Nanobody variants against an actinomycete N-acetylglutamate synthase

Let us begin with a glutamate. It lay in a strand of our target, N-acetylglutamate synthase from Actinomycetes, and three consecutive residues of the starting nanobody offered it hydrogen bonds from their backbone. Every structure and outcome here came from computational predictions of the complex, with nothing measured.

The target had this sequence: MARSLDGLVLVPVADQAPGQVGTRTRFTYHEKDGEIWAGYAGGDVVRGHLVGTREGDRLDFRYVQLKRDGTTSSGHCVSTVVELPDGRVRLEESWEWESQPGSGTSVVEQVTEHDS

The nanobody started as: EVQLVESGGGLVQPGGSLTLSCAASGFTVSKYGMAWYRQAPGKKRELVAGIGILRLLKYDDSVKGRFTISRDNAKNSVYLQMNSLRAEDTAVYYCARYVGTPRLPERLVWGQGTLVTVSS

Co-folded model of the target and the binder:
Amino acid sequence: MARSLDGLVLVPVADQAPGQVGTRTRFTYHEKDGEIWAGYAGGDVVRGHLVGTREGDRLDFRYVQLKRDGTTSSGHCVSTVVELPDGRVRLEESWEWESQPGSGTSVVEQVTEHDS
Amino acid sequence: EVQLVESGGGLVQPGGSLTLSCAASGFTVSKYGMAWYRQAPGKKRELVAGIGILRLLKYDDSVKGRFTISRDNAKNSVYLQMNSLRAEDTAVYYCARYVGTPRLPERLVWGQGTLVTVSS
């Protein structure tokens, strides 16, 4: 089982979609007794929150966020926890919205010294 | 280069059926949310149907029970089966791919569209 997520800061490193803006969303993850949660902001997100469970290296969570245009959105994500050779954590995410047809994959990784 | 090419539009009588096809290139359809939108004259482009990568299937209420979105990974294609067509289904139909992540502004890559005309 890969290391605890508690206190880790992660940022997106997935494929850059056309039109993606430069400010990266920063996630501060927490973990206790198979429970996971995170606060996040950046990109189009003013404030986001996720909550769910961890079983082994699998995360299963719901997320909700306030966007810069004042609207809210929510979705479901299943992530695989991967430990990189340098010891940093990578999350490989499969996400979809709850109220609209958007769905896809993305990757976030623990920050390096140069990312902070 | 990402491309979406729709085909299968045409003239059909009310109550008839059509199958729209969206051939994708430059990406793998099973890794992205895909959708069909339509735009009737004088109206905004609106969602018709969407298909996700986990379990999401979404239909506009006006087409539920009549239209079916599906994906064929071997042909890297998405389909819209349209049955029991009505005059109000007349529109240009667009295939779309969702781009980015939930954390960024929602963006879509669009095809050029295929015209469906439902008329006697």

That glutamate was target E96, and its partners were L54, R55 and L56 in the binder's CDR2 loop. From CDR3, binder P102 rested against target Y63, W95 and W97, while binder R103 reached target T25, F27 and V45. Each candidate was made by mutating the best binder so far, which I will call the reference, and was ranked against it.

1. The first candidate combined Y32R with I53N and ranked worse. In CDR1, binder Y32 had only grazed target S103, whereas I53 in CDR2 had lain against target S94, S103 and G104. The candidate had no reliable pose, so its new contacts were unknown. A polar asparagine may have been a poor substitute for isoleucine's packing, but either mutation could have been responsible.

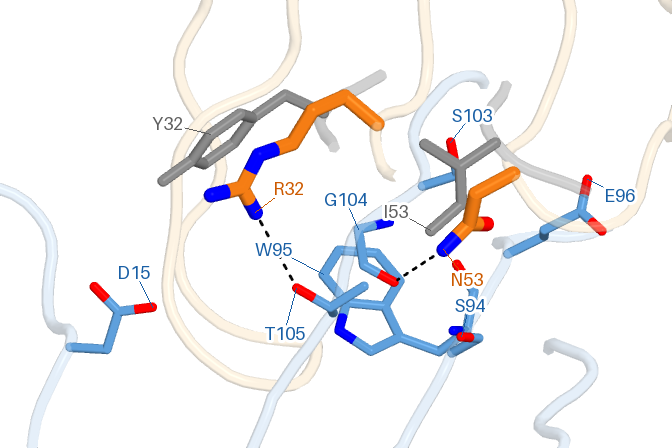
Binder I53N and Y32R with target S94, E96, S103 and G104, showing old side chains in gray, new ones in orange and target residues in blue. Here and below, any dashes link polar atoms that lie close in one sampled model; the text follows the consensus of the predictions, so the two can differ.

2. R55H together with Y98N also ranked worse. Binder R55 had bonded to target E96 through its backbone, which histidine could in principle do too. Binder Y98 had covered target P101 and G102 with a broad ring that asparagine lacks. That made Y98N the likelier suspect, although the new complex was too uncertain to confirm it.

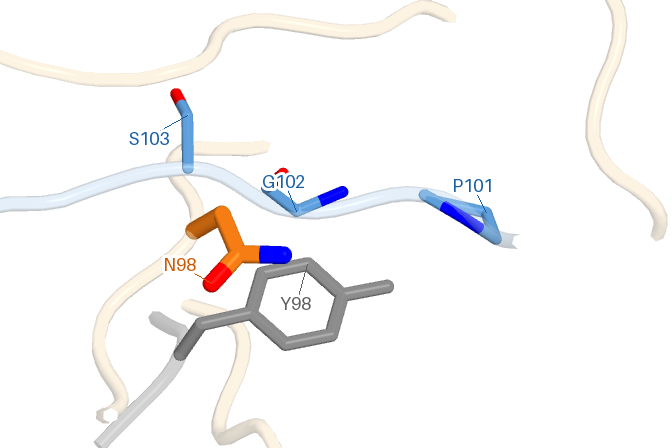
Binder Y98N beside target P101, G102 and S103.

3. With Y98F and R103F, the ranking stayed about the same, and the reference was kept. Binder F98 still covered target P101 and G102, so that packing needed no hydroxyl. Binder F103 gave up arginine's salt bridge to target E93 and hydrogen bond to S106, but retained its packing and added target Y40. Perhaps nonpolar contact made up for the lost polar bonds.

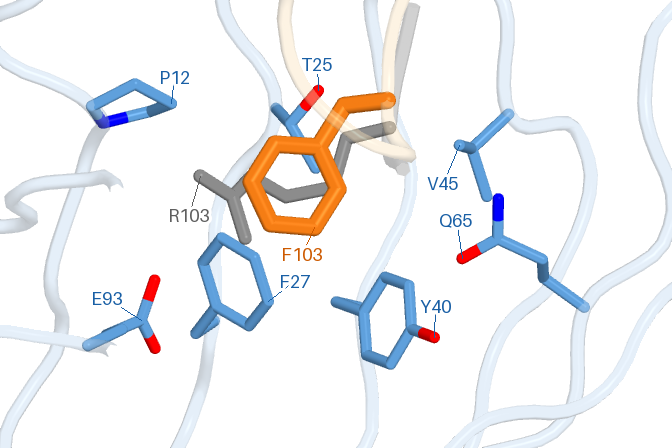
Binder R103F among target T25, F27, Y40, V45 and E93.

4. Pairing R103K with P105Y produced a candidate that ranked worse. Lysine preserved the positive charge that had faced target E93, while tyrosine replaced a binder proline that had leaned on target D44 and probably stiffened CDR3. No dependable pose emerged. Keeping the charge was evidently not enough in this combination.

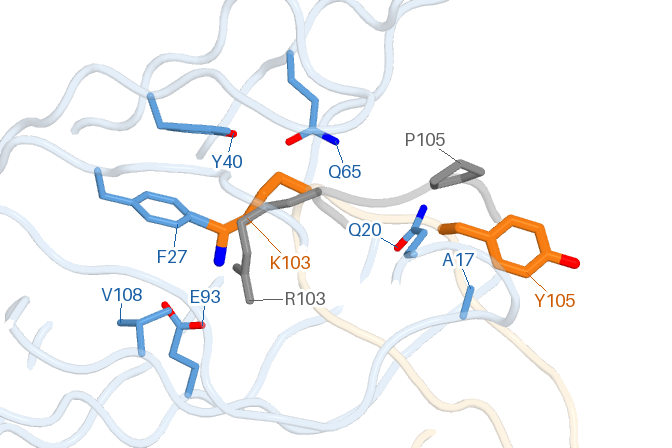
Binder R103K and P105Y with target Q20, F27, Y40 and E93.

5. P102L, on its own, ranked worse. The binder's proline had nestled against three aromatic residues, target Y63, W95 and W97, with its backbone bonded to target Q65. Leucine is hydrophobic too, yet this candidate could not be placed with confidence. I would infer that the site favored proline's compact ring, the bend it gave the loop, or both.

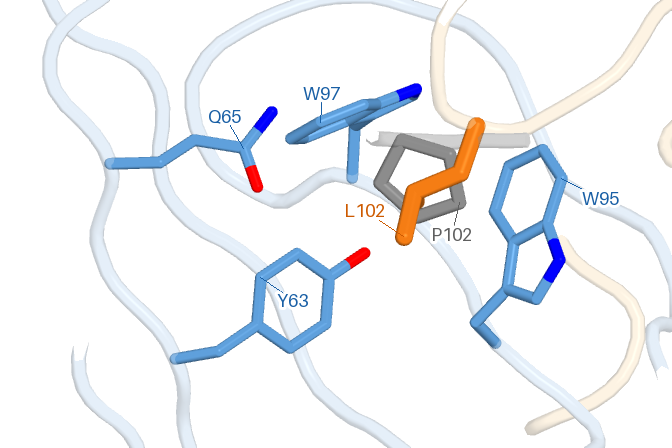
Binder P102L against target Y63, Q65, W95 and W97.

6. Next came I53Y with P102H, which ranked worse. Both mutations put aromatic rings where smaller side chains had already been in contact, binder I53 beside target S94 and G104, and binder P102 in the aromatic cluster. Crowding was a plausible cause, but there was no trustworthy pose in which to see it.

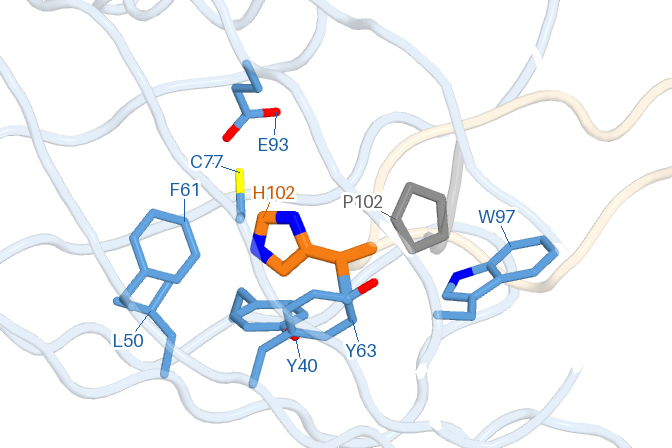
Binder P102H with target Y40, F61, Y63 and W97.

7. The candidate carrying K58R and G100F ranked worse as well. Binder K58 had only brushed target S99 and P101, and binder G100 had scarcely reached target W95. Those faint contacts explained little, and the new ones were unresolved. A phenylalanine in place of glycine might have denied CDR3 space or flexibility, though the pair left that open.

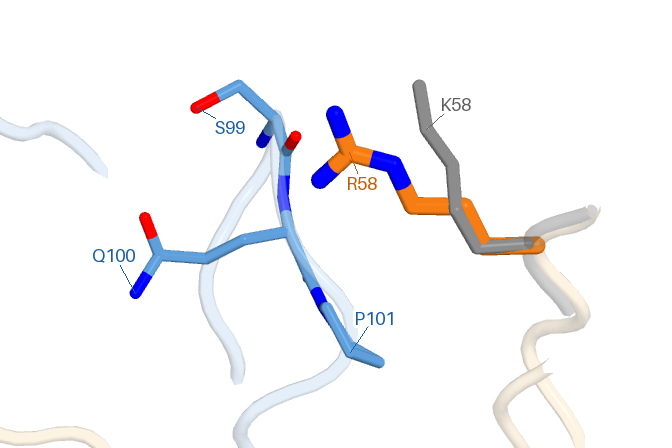
Binder K58R, laid onto the earlier design's pose, near target S99, Q100 and P101.

8. A single mutation, L56I, ranked worse. Binder L56 had touched target E96 and P101 and supplied one of the backbone hydrogen bonds to that glutamate. Isoleucine has the same atoms but branches closer to the backbone, which may have disturbed this part of CDR2. The prediction gave no firm placement to check that against.

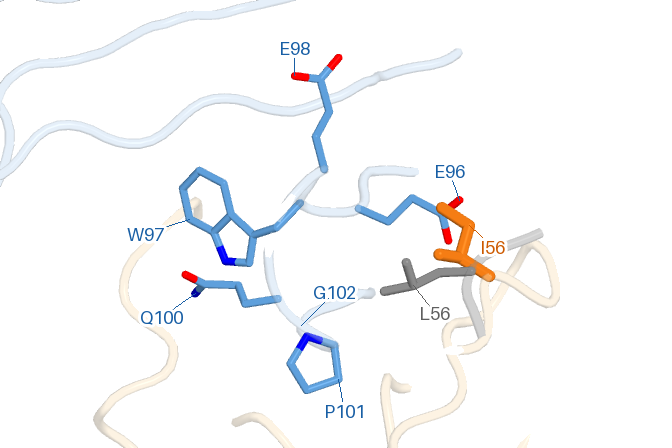
Binder L56I, laid onto the earlier design's pose, beside target E96, E98 and P101.

9. V99G and R107Y together ranked worse. Neither of these CDR3 residues had held a consistent contact with the target, and the candidate had no convincing pose, so the contacts did not explain the result. An indirect effect on the loop's shape was one possibility.

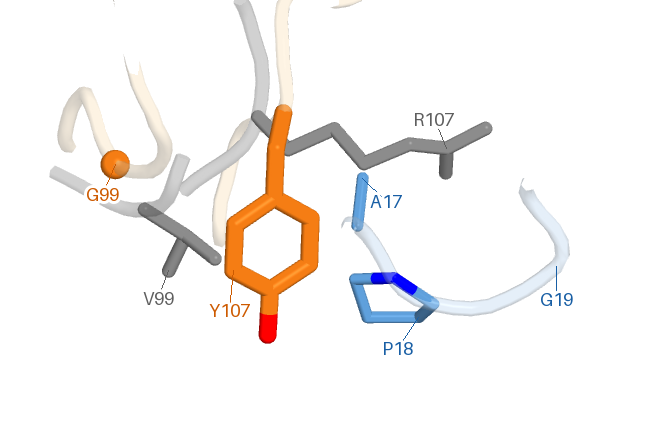
Binder R107Y and V99G with target A17, P18 and G19.

10. R103L alone ranked better and became the reference. Notice what the binder surrendered: the salt bridge to target E93, the hydrogen bond to S106 and a backbone bond with D44. In exchange, leucine settled against target P12, T25, F27 and Y40. Because this mutation stood alone, it earned the credit. The likely reason was that this largely nonpolar patch suited a compact hydrocarbon better than a long, charged side chain.

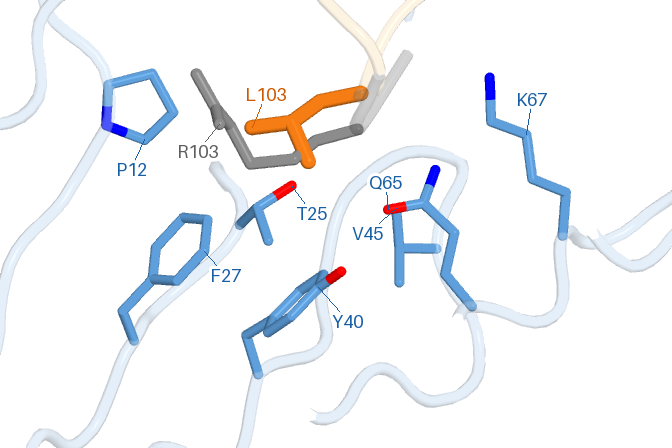
Binder R103L among target P12, T25, F27, Y40 and V45.

11. Adding L104S and E106Q gave a candidate that ranked better, and both were carried forward. In the reference, binder L104 had lain against target A17 and Q20. Serine lost that packing but kept the backbone bond to target K67. Binder E106 had skimmed target P101, while neutral Q106 lightly touched W97, Q100, P101 and G102. Removing a charge may have helped, but these contacts did not single out either mutation.

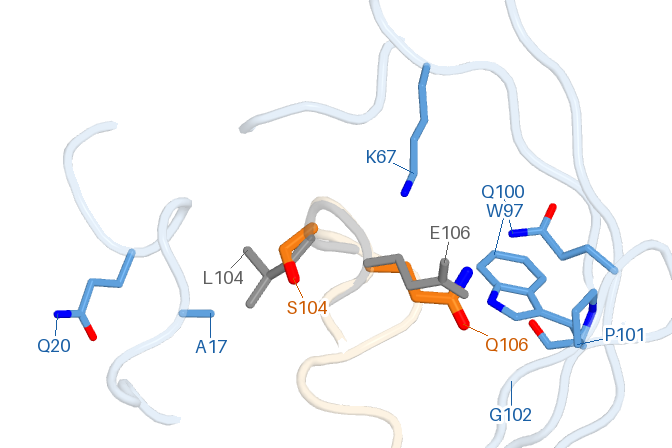
Binder L104S and E106Q with target A17, Q20, K67, W97 and P101.

12. I53M with L103Y ranked worse. Binder M53 kept its backbone bonds but traded contact with target S94 for T105. Binder Y103 gained a hydrogen bond to target E93 and lost touch with P12, while neighboring binder S104 lost its bond to target K67. The larger ring may have displaced the loop, although methionine could have contributed. A new hydrogen bond did not guarantee a better rank.

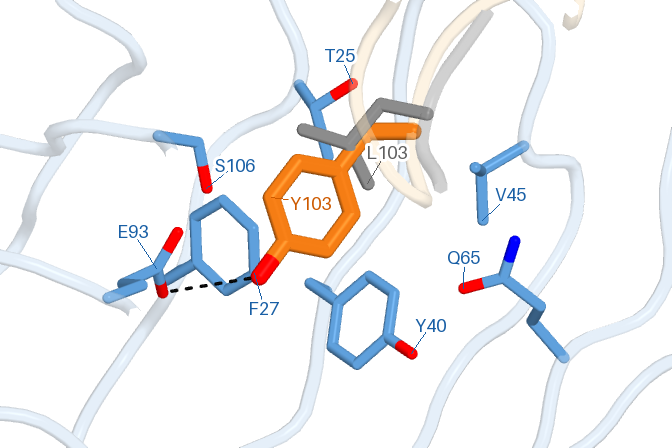
Binder L103Y beside target T25, F27, Y40 and E93.

13. The combination of L54Q and L103H ranked far worse. In the reference, binder L54 had spread across target H76, C77, V78, S94 and E96, and binder L103 had occupied the patch around target F27. Both leucines became more polar, and no credible pose remained. Weakening two hydrophobic contacts at once was a reasonable explanation.

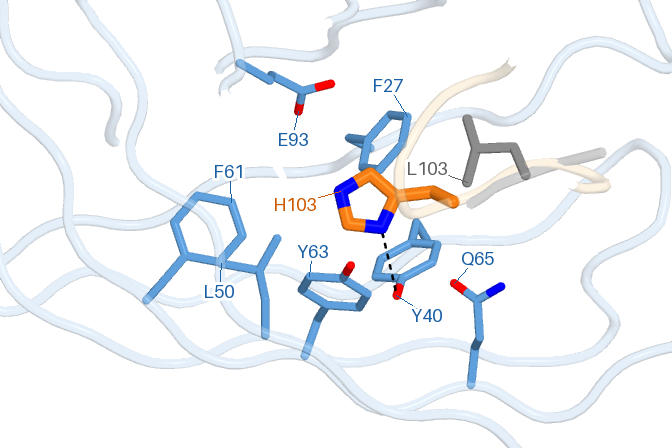
Binder L103H with target F27, Y40, Y63 and E93.

14. When L54V was joined by K58N, the candidate ranked far worse too. Valine may have been too short to span the surface around target H76 and V78, and asparagine too short to reproduce binder K58's hydrogen bond to the backbone of target E98. With the pose uncertain, the two effects could not be separated.

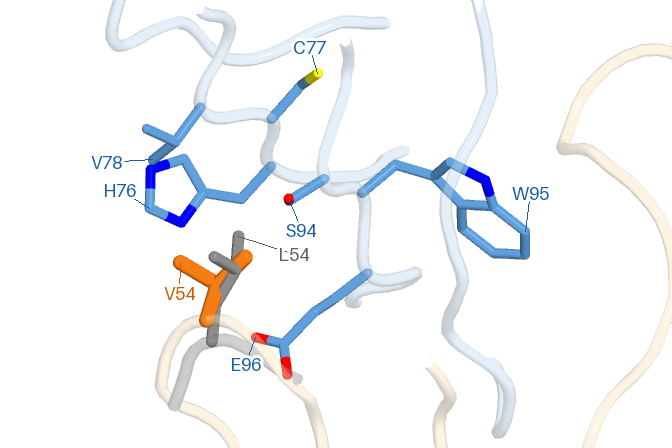
Binder L54V near target H76, C77, V78, S94 and E96.

15. R55G with K58R ranked better, giving a new reference. Glycine lost the backbone bond to target E96, but removed a positive charge that had sat close to target R62. Binder R58 kept lysine's bond to the backbone of target E98, added one to that of Q100, and lay along Q100 and P101. Meanwhile, binder L56 shifted its packing from target E96 to E98. Less repulsion and arginine's extra bonding could both have helped. Recall that K58R had ranked worse alongside G100F, in an earlier background, so a pair could mislead about one of its members.

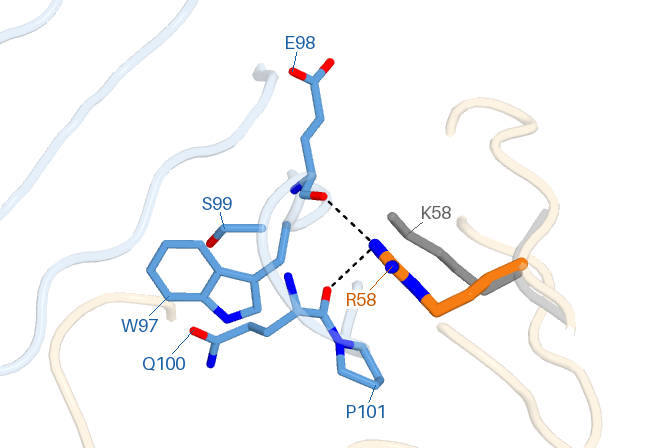
Binder K58R alongside target W97, E98, Q100 and P101.

16. I53M and L103D made a candidate that ranked far worse. Binder I53 had rested on target S94 and G104, and binder L103 on target P12, T25 and F27. Their replacements could not be located reliably. Methionine had been compatible with a pose in candidate 12, so suspicion fell mainly on aspartate, a charge aimed at a nonpolar patch near the target's acidic E93.

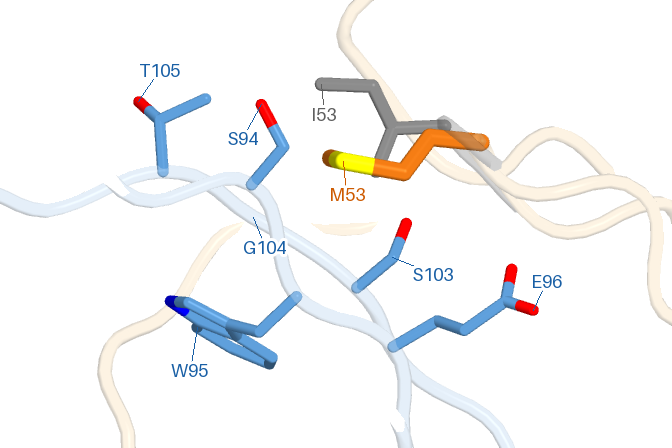
Binder I53M with target S94, E96, G104 and T105.

17. I53V with S104G ranked better, and both mutations were kept. Binder V53 preserved isoleucine's contacts with target S94 and G104 and its backbone bond to S103. Binder S104 had by then been only just in reach of target K67, and glycine restored the backbone hydrogen bond there. Binder L56 also regained packing against target E96, and binder L103 added target V45. Glycine's flexibility may have let CDR3 settle, though valine's share was unknown.

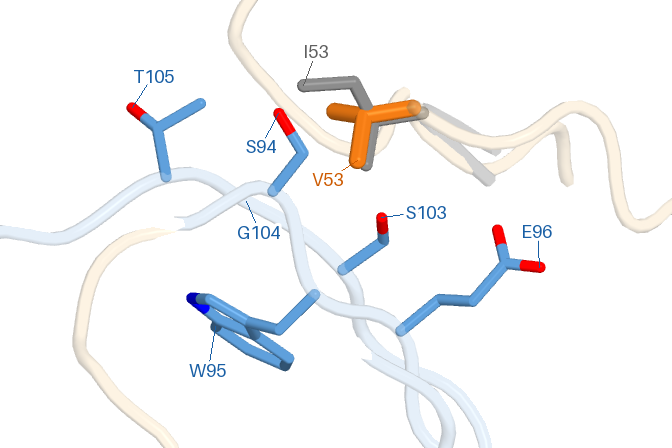
Binder I53V beside target S94, S103 and G104.

That last candidate was the best overall. It carried I53V, R55G, K58R, R103L, L104G and E106Q relative to the start, ranked far better than the start, and had a confidently predicted interface.

Its sequence was: EVQLVESGGGLVQPGGSLTLSCAASGFTVSKYGMAWYRQAPGKKRELVAGIGVLGLLRYDDSVKGRFTISRDNAKNSVYLQMNSLRAEDTAVYYCARYVGTPLGPQRLVWGQGTLVTVSS

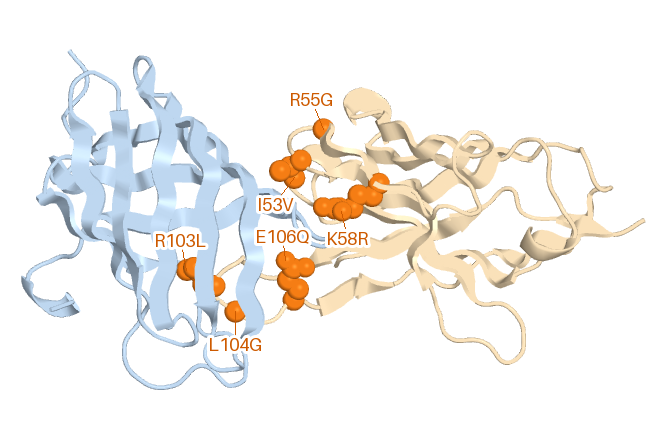
The whole final complex, with the target in pale blue, the binder in pale orange and side chains that differ from the start as orange spheres.

So what did this target want from a binder? In CDR3, the predictions favored proline at 102 against target Y63, W95 and W97, and leucine at 103 against target P12, T25, F27, Y40 and V45. Single mutations supported both choices, as one did for leucine at 56 beside target E96.

The remaining preferences rested on paired mutations and modelled contacts, so they were less certain. In CDR2, the predictions favored a compact, branched side chain at 53, leucine at 54, no positive charge at 55, and arginine at 58 to reach the backbone of target W97, E98 and Q100. In CDR3, they favored an aromatic ring at 98 over target P101, glycine at 104 bonded to target K67, and glutamine at 106, which finally touched target W95 and bonded to W97. Backbone hydrogen bonds completed the interface, including those from binder K31 and G33 to target T105 and S103, and from binder L54 and L56 to the glutamate where we began.

The predictions argued against replacing binder P102, moving the branch at 56, shortening L54 or making it polar, and putting charged or polar groups at 103. Above all, they favored nonpolar side chains of a fitting shape, on loops whose backbone could still reach the target's polar groups.